Our target is the plasmid stabilization protein from Campylobacterales, shown here as a sequence that may be one domain of it: MTIKIQASAKKDLKKIDKTTAIKILEAIRKLENYPDISNVKKLKDYYPPLRYRIGDYQVLFDIEEDTLIVVNVKHRKEAYK
The starting antibody, heavy chain (HC) then light chain (LC): VH: EVQLVESGGGLVQPGGSLRLSCAASGYSINDNPVHWVRQAPGKGLEWVGMINPKKGIIRFNPNFKDRFTISADTSKNTAYLQMNSLRAEDTAVYYCATTYLPLEALAYWGQGTLVTVSS VL: DIQMTQSPSSLSASVGDRVTITCKSSQSSQSSRYDSLDVAWYQQKPGKAPKLLIYWDDVLESGVPSRFSGSGSGTDFTLTISSLQPEDFATYYCQQAYDGRFTFGQGTKVEIK
Every structure and every change in binding discussed here is computed; none of it has been measured.

## HC Y100D and LC Y34I

The first variant carries two edits, Y100D in CDR-H3 and Y34I in CDR-L1, with residues numbered sequentially along each chain. It is predicted to be deleterious, so the starting design remains the running best. In that design, HC Y100 packs on the target's E26, while LC Y34 packs on the target's K4 and I69 and hydrogen-bonds to its E64. After the edits, HC D100 forms a salt bridge with the target's R29, so that side gains a charge pair. LC I34 still packs on K4 but loses the hydrogen bond to E64, and neighbouring LC R33 now packs on I69. One plausible reason for the drop is that isoleucine has no polar group to replace tyrosine's hydroxyl. The two edits arrive together, so neither can be blamed alone.

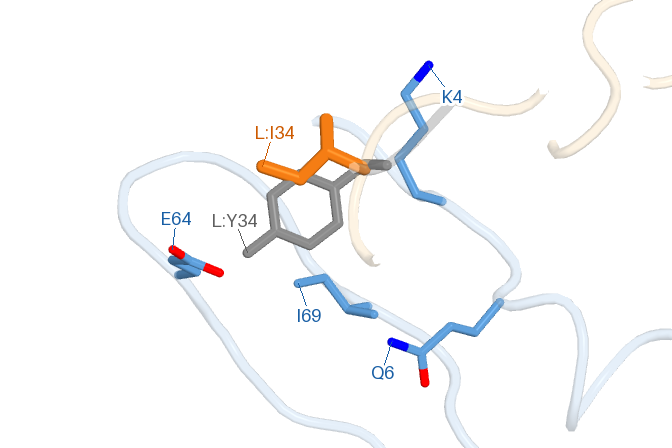
Close-up of LC Y34I, with the old side chain in gray, the new one in orange and the target's K4, Q6, E64 and I69 in blue. Dashes in these pictures mark polar contacts in a single prediction; the description keeps to bonds found in a majority of the models.

## LC Y34N and LC D35P

Both edits here are neighbours in CDR-L1: Y34N and D35P. Predicted affinity decreases by a large margin, and the starting design stays in place. Before the change, LC Y34 makes the contacts we have just seen, and LC D35 holds a salt bridge with the target's K4. Afterwards, LC N34 only grazes K4 and LC P35 has no steady contact with the target. The damage spreads: HC E104 loses its salt bridge with K4, LC S36 its hydrogen bond to K10, and LC D38 its packing on K10. Proline has no charge to offer a lysine, which probably accounts for part of the loss, though the pair of edits can't be separated.

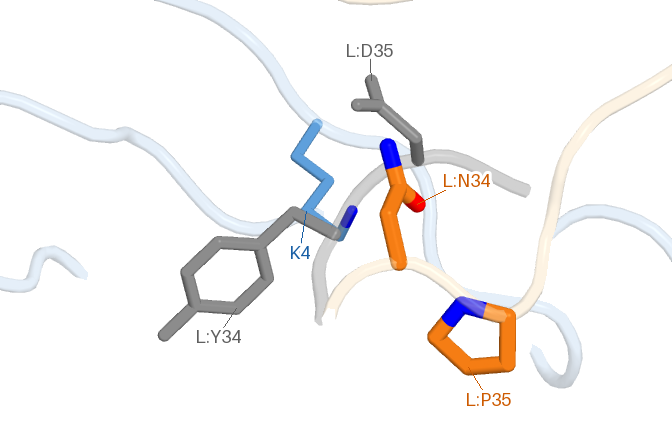
Close-up of LC Y34N and LC D35P, with the old binder laid onto the new pose and the target's K4 drawn.

## LC Y34E and LC W56E

This variant puts glutamate at two light-chain positions, Y34E in CDR-L1 and W56E in CDR-L2. It is predicted to be harmful, and the running best is unchanged. In the running best, LC W56 is a broad anchor: it packs on K10, L13, K14 and L25 of the target, and its backbone hydrogen-bonds to K14. With both edits, the antibody is modelled in a different pose. LC E56 now forms salt bridges with the target's R51, R53 and R76, hydrogen-bonds to Y80, and makes a backbone hydrogen bond to R76. LC E34 has no steady contact. The likely reading is that a charged side chain can't replace tryptophan against the greasy L13 and L25, and finds arginines elsewhere instead. Because the whole pose moves, this says little about either position alone.

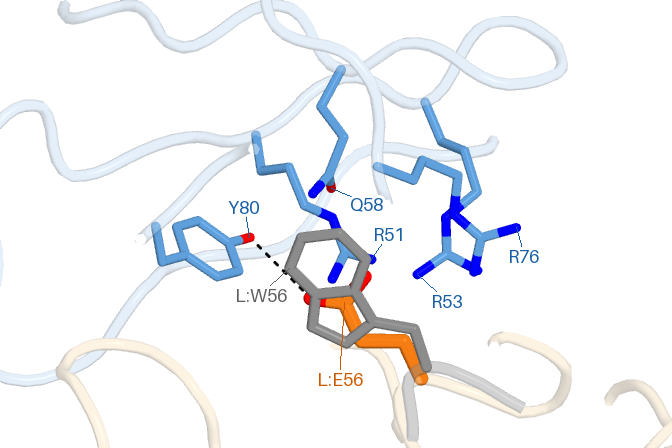
Close-up of LC W56E, with the old binder laid onto the new pose and the target's R51, R53, Q58, R76 and Y80 drawn.

## HC P102F and LC D38P

Next come P102F in CDR-H3 and D38P in CDR-L1. Together they are expected to enhance affinity, and this variant becomes the running best, with both edits carried forward. HC P102 packs on the target's I5 and L25. HC F102 packs on I3 and I5 in a strand and on I28 and R29 in a helix. On the light chain, LC D38 gives up its packing and its salt bridge with the target's K10, and LC P38 barely meets that lysine. HC E104 switches its salt bridge from K4 to K10, so K10 still has an acidic partner. The larger, aromatic phenylalanine probably suits this greasy patch better than proline, but the gain belongs to the pair as tested.

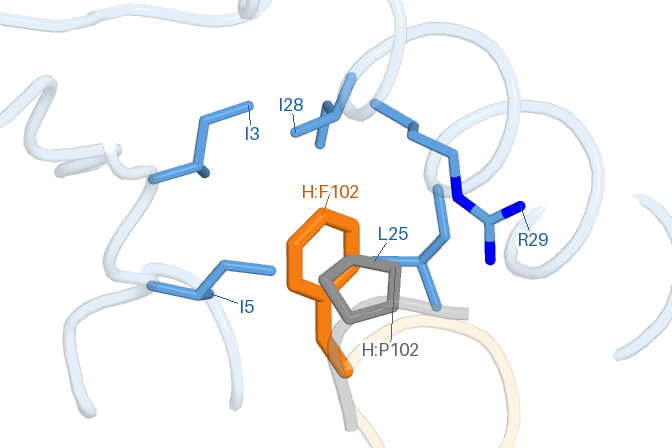
Close-up of HC P102F, with the target's I3, I5, L25, I28 and R29 drawn.

## HC Y100I and LC W56I

Two aromatic residues become isoleucine: Y100I in CDR-H3 and W56I in CDR-L2. The variant is predicted to be strongly deleterious, and the running best holds. There, HC Y100 hydrogen-bonds to the target's E26, and LC W56 keeps its packing on K10, L13, K14 and L25 plus the backbone hydrogen bond to K14. With the edits, the prediction doesn't settle on a reliable placement of the antibody, so there are no new contacts to interpret. Isoleucine is greasy but much smaller than tryptophan, so lost contact area at LC 56 is a reasonable suspect. HC Y100I may contribute as well.

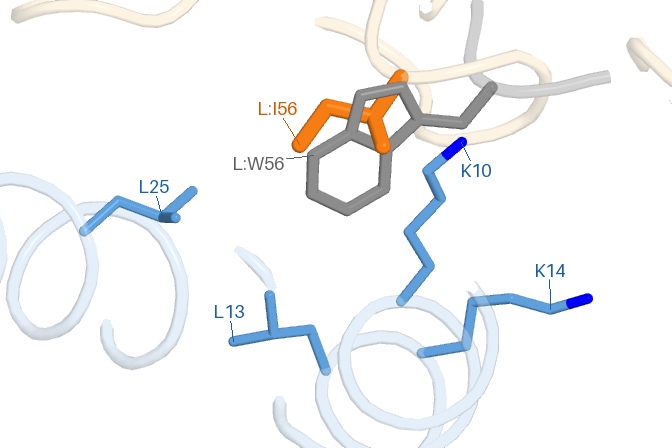
Close-up of LC W56I, with the target's K10, L13, K14 and L25 drawn.

## HC N32Q and HC F102L

Both edits are on the heavy chain: N32Q in CDR-H1 and F102L in CDR-H3. Predicted affinity decreases, and neither edit is kept. In the running best, HC N32 hydrogen-bonds to the target's R29; HC Q32, one carbon longer, hardly meets it. HC F102 packs on I3, I5, I28 and R29, whereas HC L102 keeps only I5 and I28. HC L101 does gain packing on I22. Leucine is greasy too, but it is smaller and not aromatic, which may be why it covers less of the patch. The lost hydrogen bond at HC 32 could matter just as much.

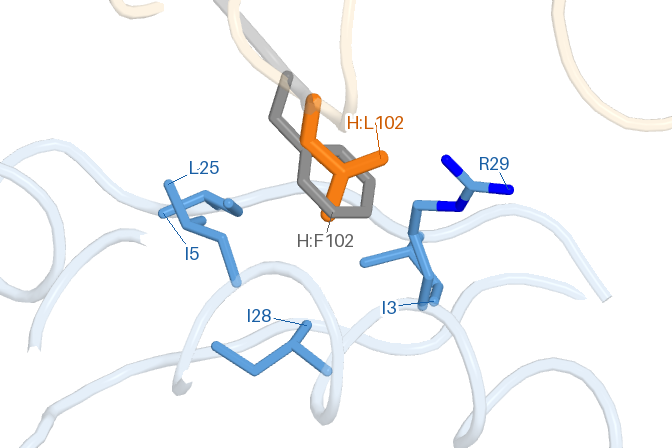
Close-up of HC F102L, with the target's I3, I5, L25, I28 and R29 drawn.

## HC L101T and LC P38W

Here we have L101T in CDR-H3 and P38W in CDR-L1. The combination is expected to reduce affinity sharply, so the running best stands. HC L101 packs on the target's L25 and E26 there. HC T101 turns to R29 instead, packing on it and hydrogen-bonding to it. LC W38 packs on K10, where LC P38 made almost no contact. New salt bridges also appear, from HC D31 to R29 and from LC D57 to K10. Against these, HC N32 loses its hydrogen bond to R29, HC E104 its salt bridge with K10, and LC Y34 its packing on T67. Threonine is smaller and more polar than leucine, a probable handicap beside L25, but the bulky tryptophan may share the blame.

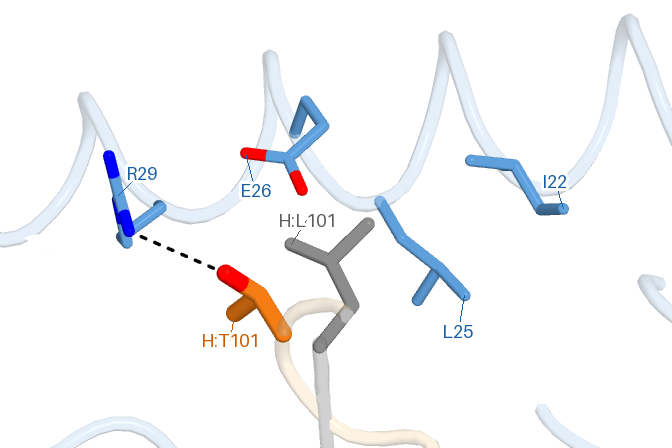
Close-up of HC L101T, with the target's I22, L25, E26 and R29 drawn.

## LC S36F and LC S62Y

Two light-chain serines change to aromatics, S36F in CDR-L1 and S62Y in CDR-L2. This variant is predicted to be deleterious, and the serines stay. LC S36 hydrogen-bonds to the target's K10; LC F36 packs on A7 and K10. LC S62 merely brushes K18, and LC Y62 has no steady contact. Around them, LC Y34 now packs on I5, LC D35 packs on Q6, and LC R33 forms a backbone-to-backbone hydrogen bond with I5. Three salt bridges disappear: HC K54 with E32, HC E104 with K10, and LC R33 with E64. The extra packing apparently doesn't repay those lost charge pairs.

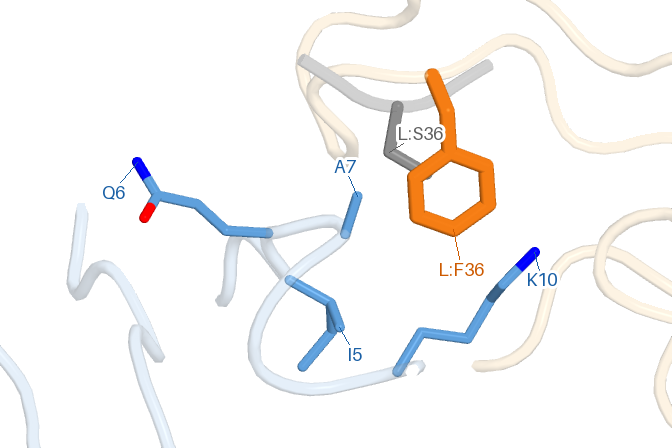
Close-up of LC S36F, with the target's I5, Q6, A7 and K10 drawn.

## LC W56F and LC D99S

The edits are W56F in CDR-L2 and D99S in CDR-L3. Predicted affinity drops a long way, and the running best is retained. LC W56 has the same broad contacts as before, while LC D99 has no steady contact with the target. The edited antibody gets no dependable placement, so its contacts can't be read. Phenylalanine is aromatic but smaller than tryptophan, which hints that size matters at LC 56. LC D99S remains a possible contributor, even without a direct contact to lose.

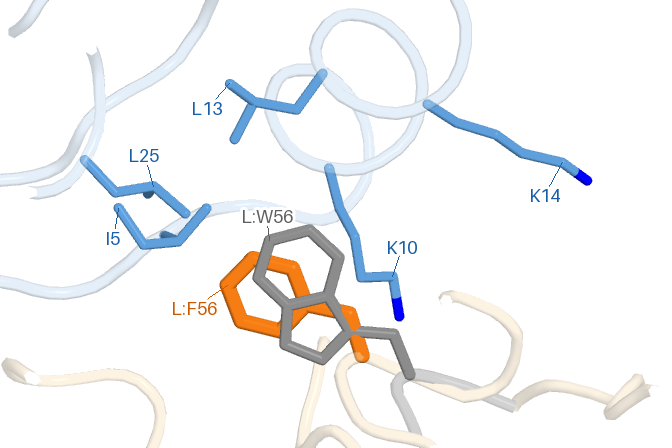
Close-up of LC W56F, with the target's I5, K10, L13, K14 and L25 drawn.

## HC F102D and LC D99N

Now F102D in CDR-H3 is paired with D99N in CDR-L3. The variant is predicted to be severely harmful, and HC F102 stays. That phenylalanine packs on the target's I3, I5, I28 and R29; once more, the edited version yields no trustworthy pose. A small charged aspartate is a poor match for three isoleucines, which probably explains much of the fall. LC D99 again starts without a steady contact, so its share is unclear.

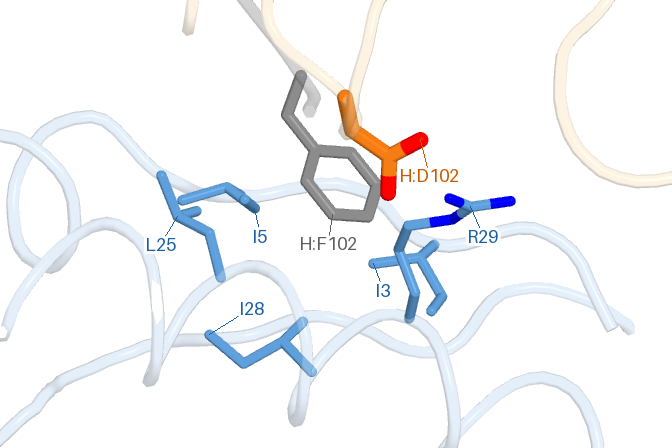
Close-up of HC F102D, with the target's I3, I5, L25, I28 and R29 drawn.

## LC S32N and LC S36D

Both edits sit in CDR-L1: S32N and S36D. The variant is predicted to be beneficial and becomes the new running best, keeping both. Neither LC S32 nor LC N32 has a steady contact with the target. At LC 36, the serine's hydrogen bond to K10 gives way to a salt bridge from the aspartate, which also packs on A7. An acidic side chain facing a lysine is a natural charge match, and the contacts point to LC S36D as the likelier source of the gain, though S32N was not tested apart.

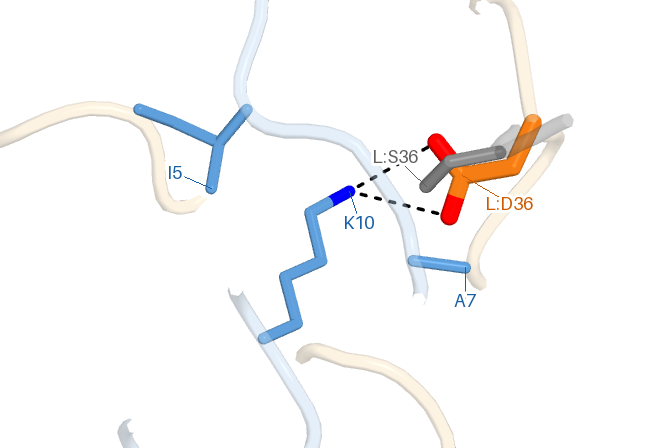
Close-up of LC S36D, with the target's I5, A7 and K10 drawn.

## HC Y100L and LC Y55S

Two tyrosines change, Y100L in CDR-H3 and Y55S in the light-chain framework. This is expected to reduce affinity greatly, and both tyrosines remain. In the current running best, HC Y100 just touches the target's I22 and LC Y55 just touches K18. Their replacements have no steady contact, while HC D31 gains a backbone hydrogen bond to R29. Such small losses don't explain so large a drop.

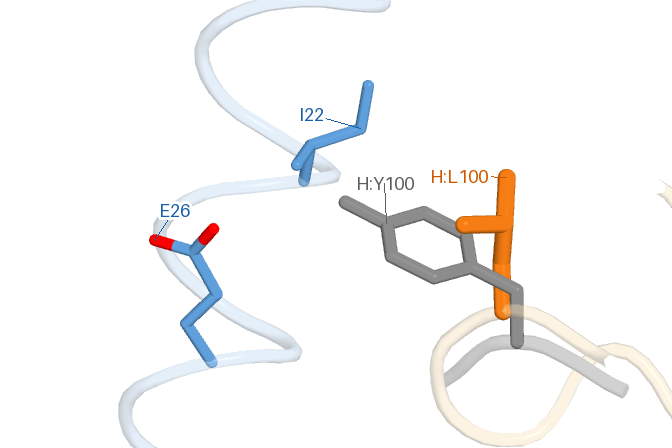
Close-up of HC Y100L, with the target's I22 and E26 drawn.

## HC L101G and LC Y34L

This variant combines L101G in CDR-H3 with Y34L in CDR-L1. It is predicted to be strongly deleterious, leaving the running best as it was. HC L101 packs on the target's L25 and E26, but HC G101 scarcely reaches L25. LC Y34 packs on K4, T67 and I69, and LC L34 only skims all three. LC D35 also loses its salt bridge with K4. HC D31's backbone hydrogen bond to R29 and LC R33's packing on I69 are the gains. Glycine has no side chain to pack with, a likely cost at HC 101, but both sites weaken together.

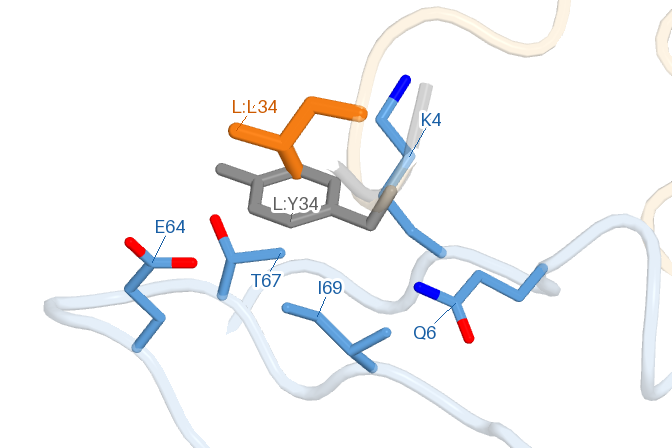
Close-up of LC Y34L, with the target's K4, Q6, E64, T67 and I69 drawn.

## HC K55R and HC T99V

The heavy chain takes K55R in CDR-H2 and T99V in CDR-H3. The result is predicted to be neutral, and the running best is kept. HC K55 forms a salt bridge with the target's E32 and hydrogen-bonds to the backbone of M1. HC R55 instead packs on T2 and hydrogen-bonds to it. HC 99 has no steady contact either way. Elsewhere, HC Y100 gains a hydrogen bond to E26 and HC L101 packs on I22. These gains may offset the lost salt bridge.

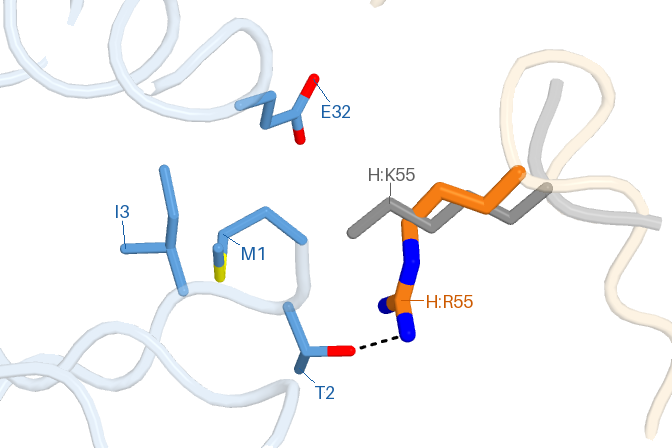
Close-up of HC K55R, with the target's M1, T2, I3 and E32 drawn.

## HC P33A and LC E61Q

The last variant has P33A in CDR-H1 and E61Q in CDR-L2. It is predicted to be harmless but no improvement, so it isn't adopted. HC 33 has no steady contact before or after, and LC 61 only brushes the target's K18 in both forms. HC L101 gains packing on I22. With so little direct contact at either site, a flat result is unsurprising.

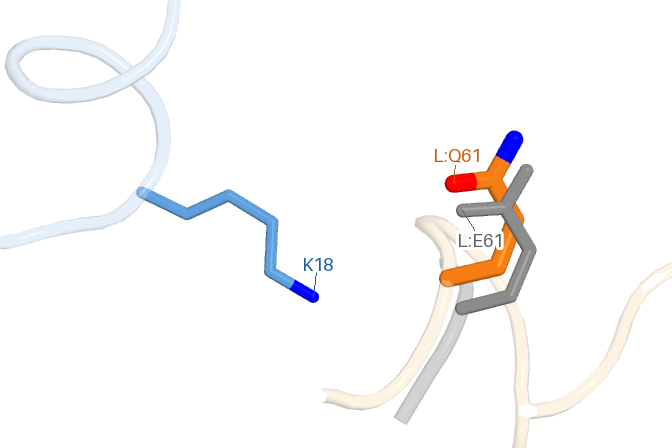
Close-up of LC E61Q, with the target's K18 drawn.

## Where the design ends up

The overall best is the variant that added LC S32N and LC S36D to HC P102F and LC D38P. Its predicted affinity is far higher than the starting design's, and its modelled interface is confident.

The final antibody, heavy chain then light chain: VH: EVQLVESGGGLVQPGGSLRLSCAASGYSINDNPVHWVRQAPGKGLEWVGMINPKKGIIRFNPNFKDRFTISADTSKNTAYLQMNSLRAEDTAVYYCATTYLFLEALAYWGQGTLVTVSS VL: DIQMTQSPSSLSASVGDRVTITCKSSQSSQSNRYDDLPVAWYQQKPGKAPKLLIYWDDVLESGVPSRFSGSGSGTDFTLTISSLQPEDFATYYCQQAYDGRFTFGQGTKVEIK

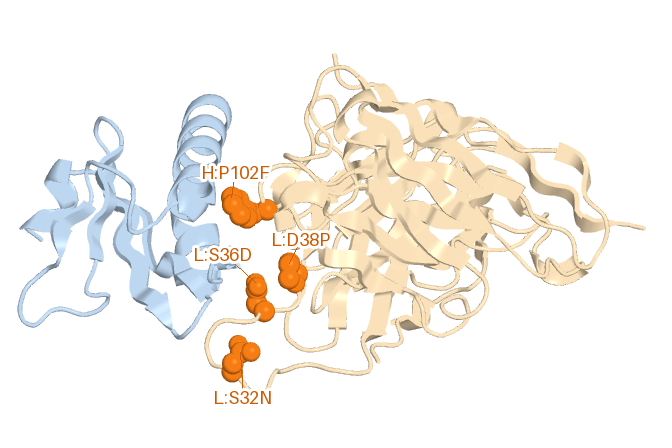
The whole final complex, with the target in pale blue, the binder in pale orange and the side chains that differ from the start as orange spheres.

## What this target wants from a binder

The predictions favor a large aromatic at HC 102, against the target's I3, I5, L25 and I28. Phenylalanine arrives with a gain there, and the variants with leucine or aspartate do worse. At HC 101 they favor leucine beside L25 and E26; threonine and glycine both come with large losses.

On the light chain, keep W56 over K10, L13, K14 and L25. Glutamate, isoleucine and phenylalanine all appear in losing variants, though always with a second edit. Keep Y34 too: isoleucine, asparagine, glutamate and leucine fare no better, with the same caveat.

The target's lysines call for acidic partners: LC D35 for K4, LC D36 and HC E104 for K10, and LC D58 for K14. Phenylalanine at LC 36 packs on K10, but its variant falls behind. At the helix end, HC K54 and K55 pair with the target's E32, and arginine at HC 55 looks tolerable.

Avoid small or charged replacements at the greasy positions. Be cautious at HC Y100 and LC D99 as well: variants changing them do worse, yet their contacts don't clearly say why.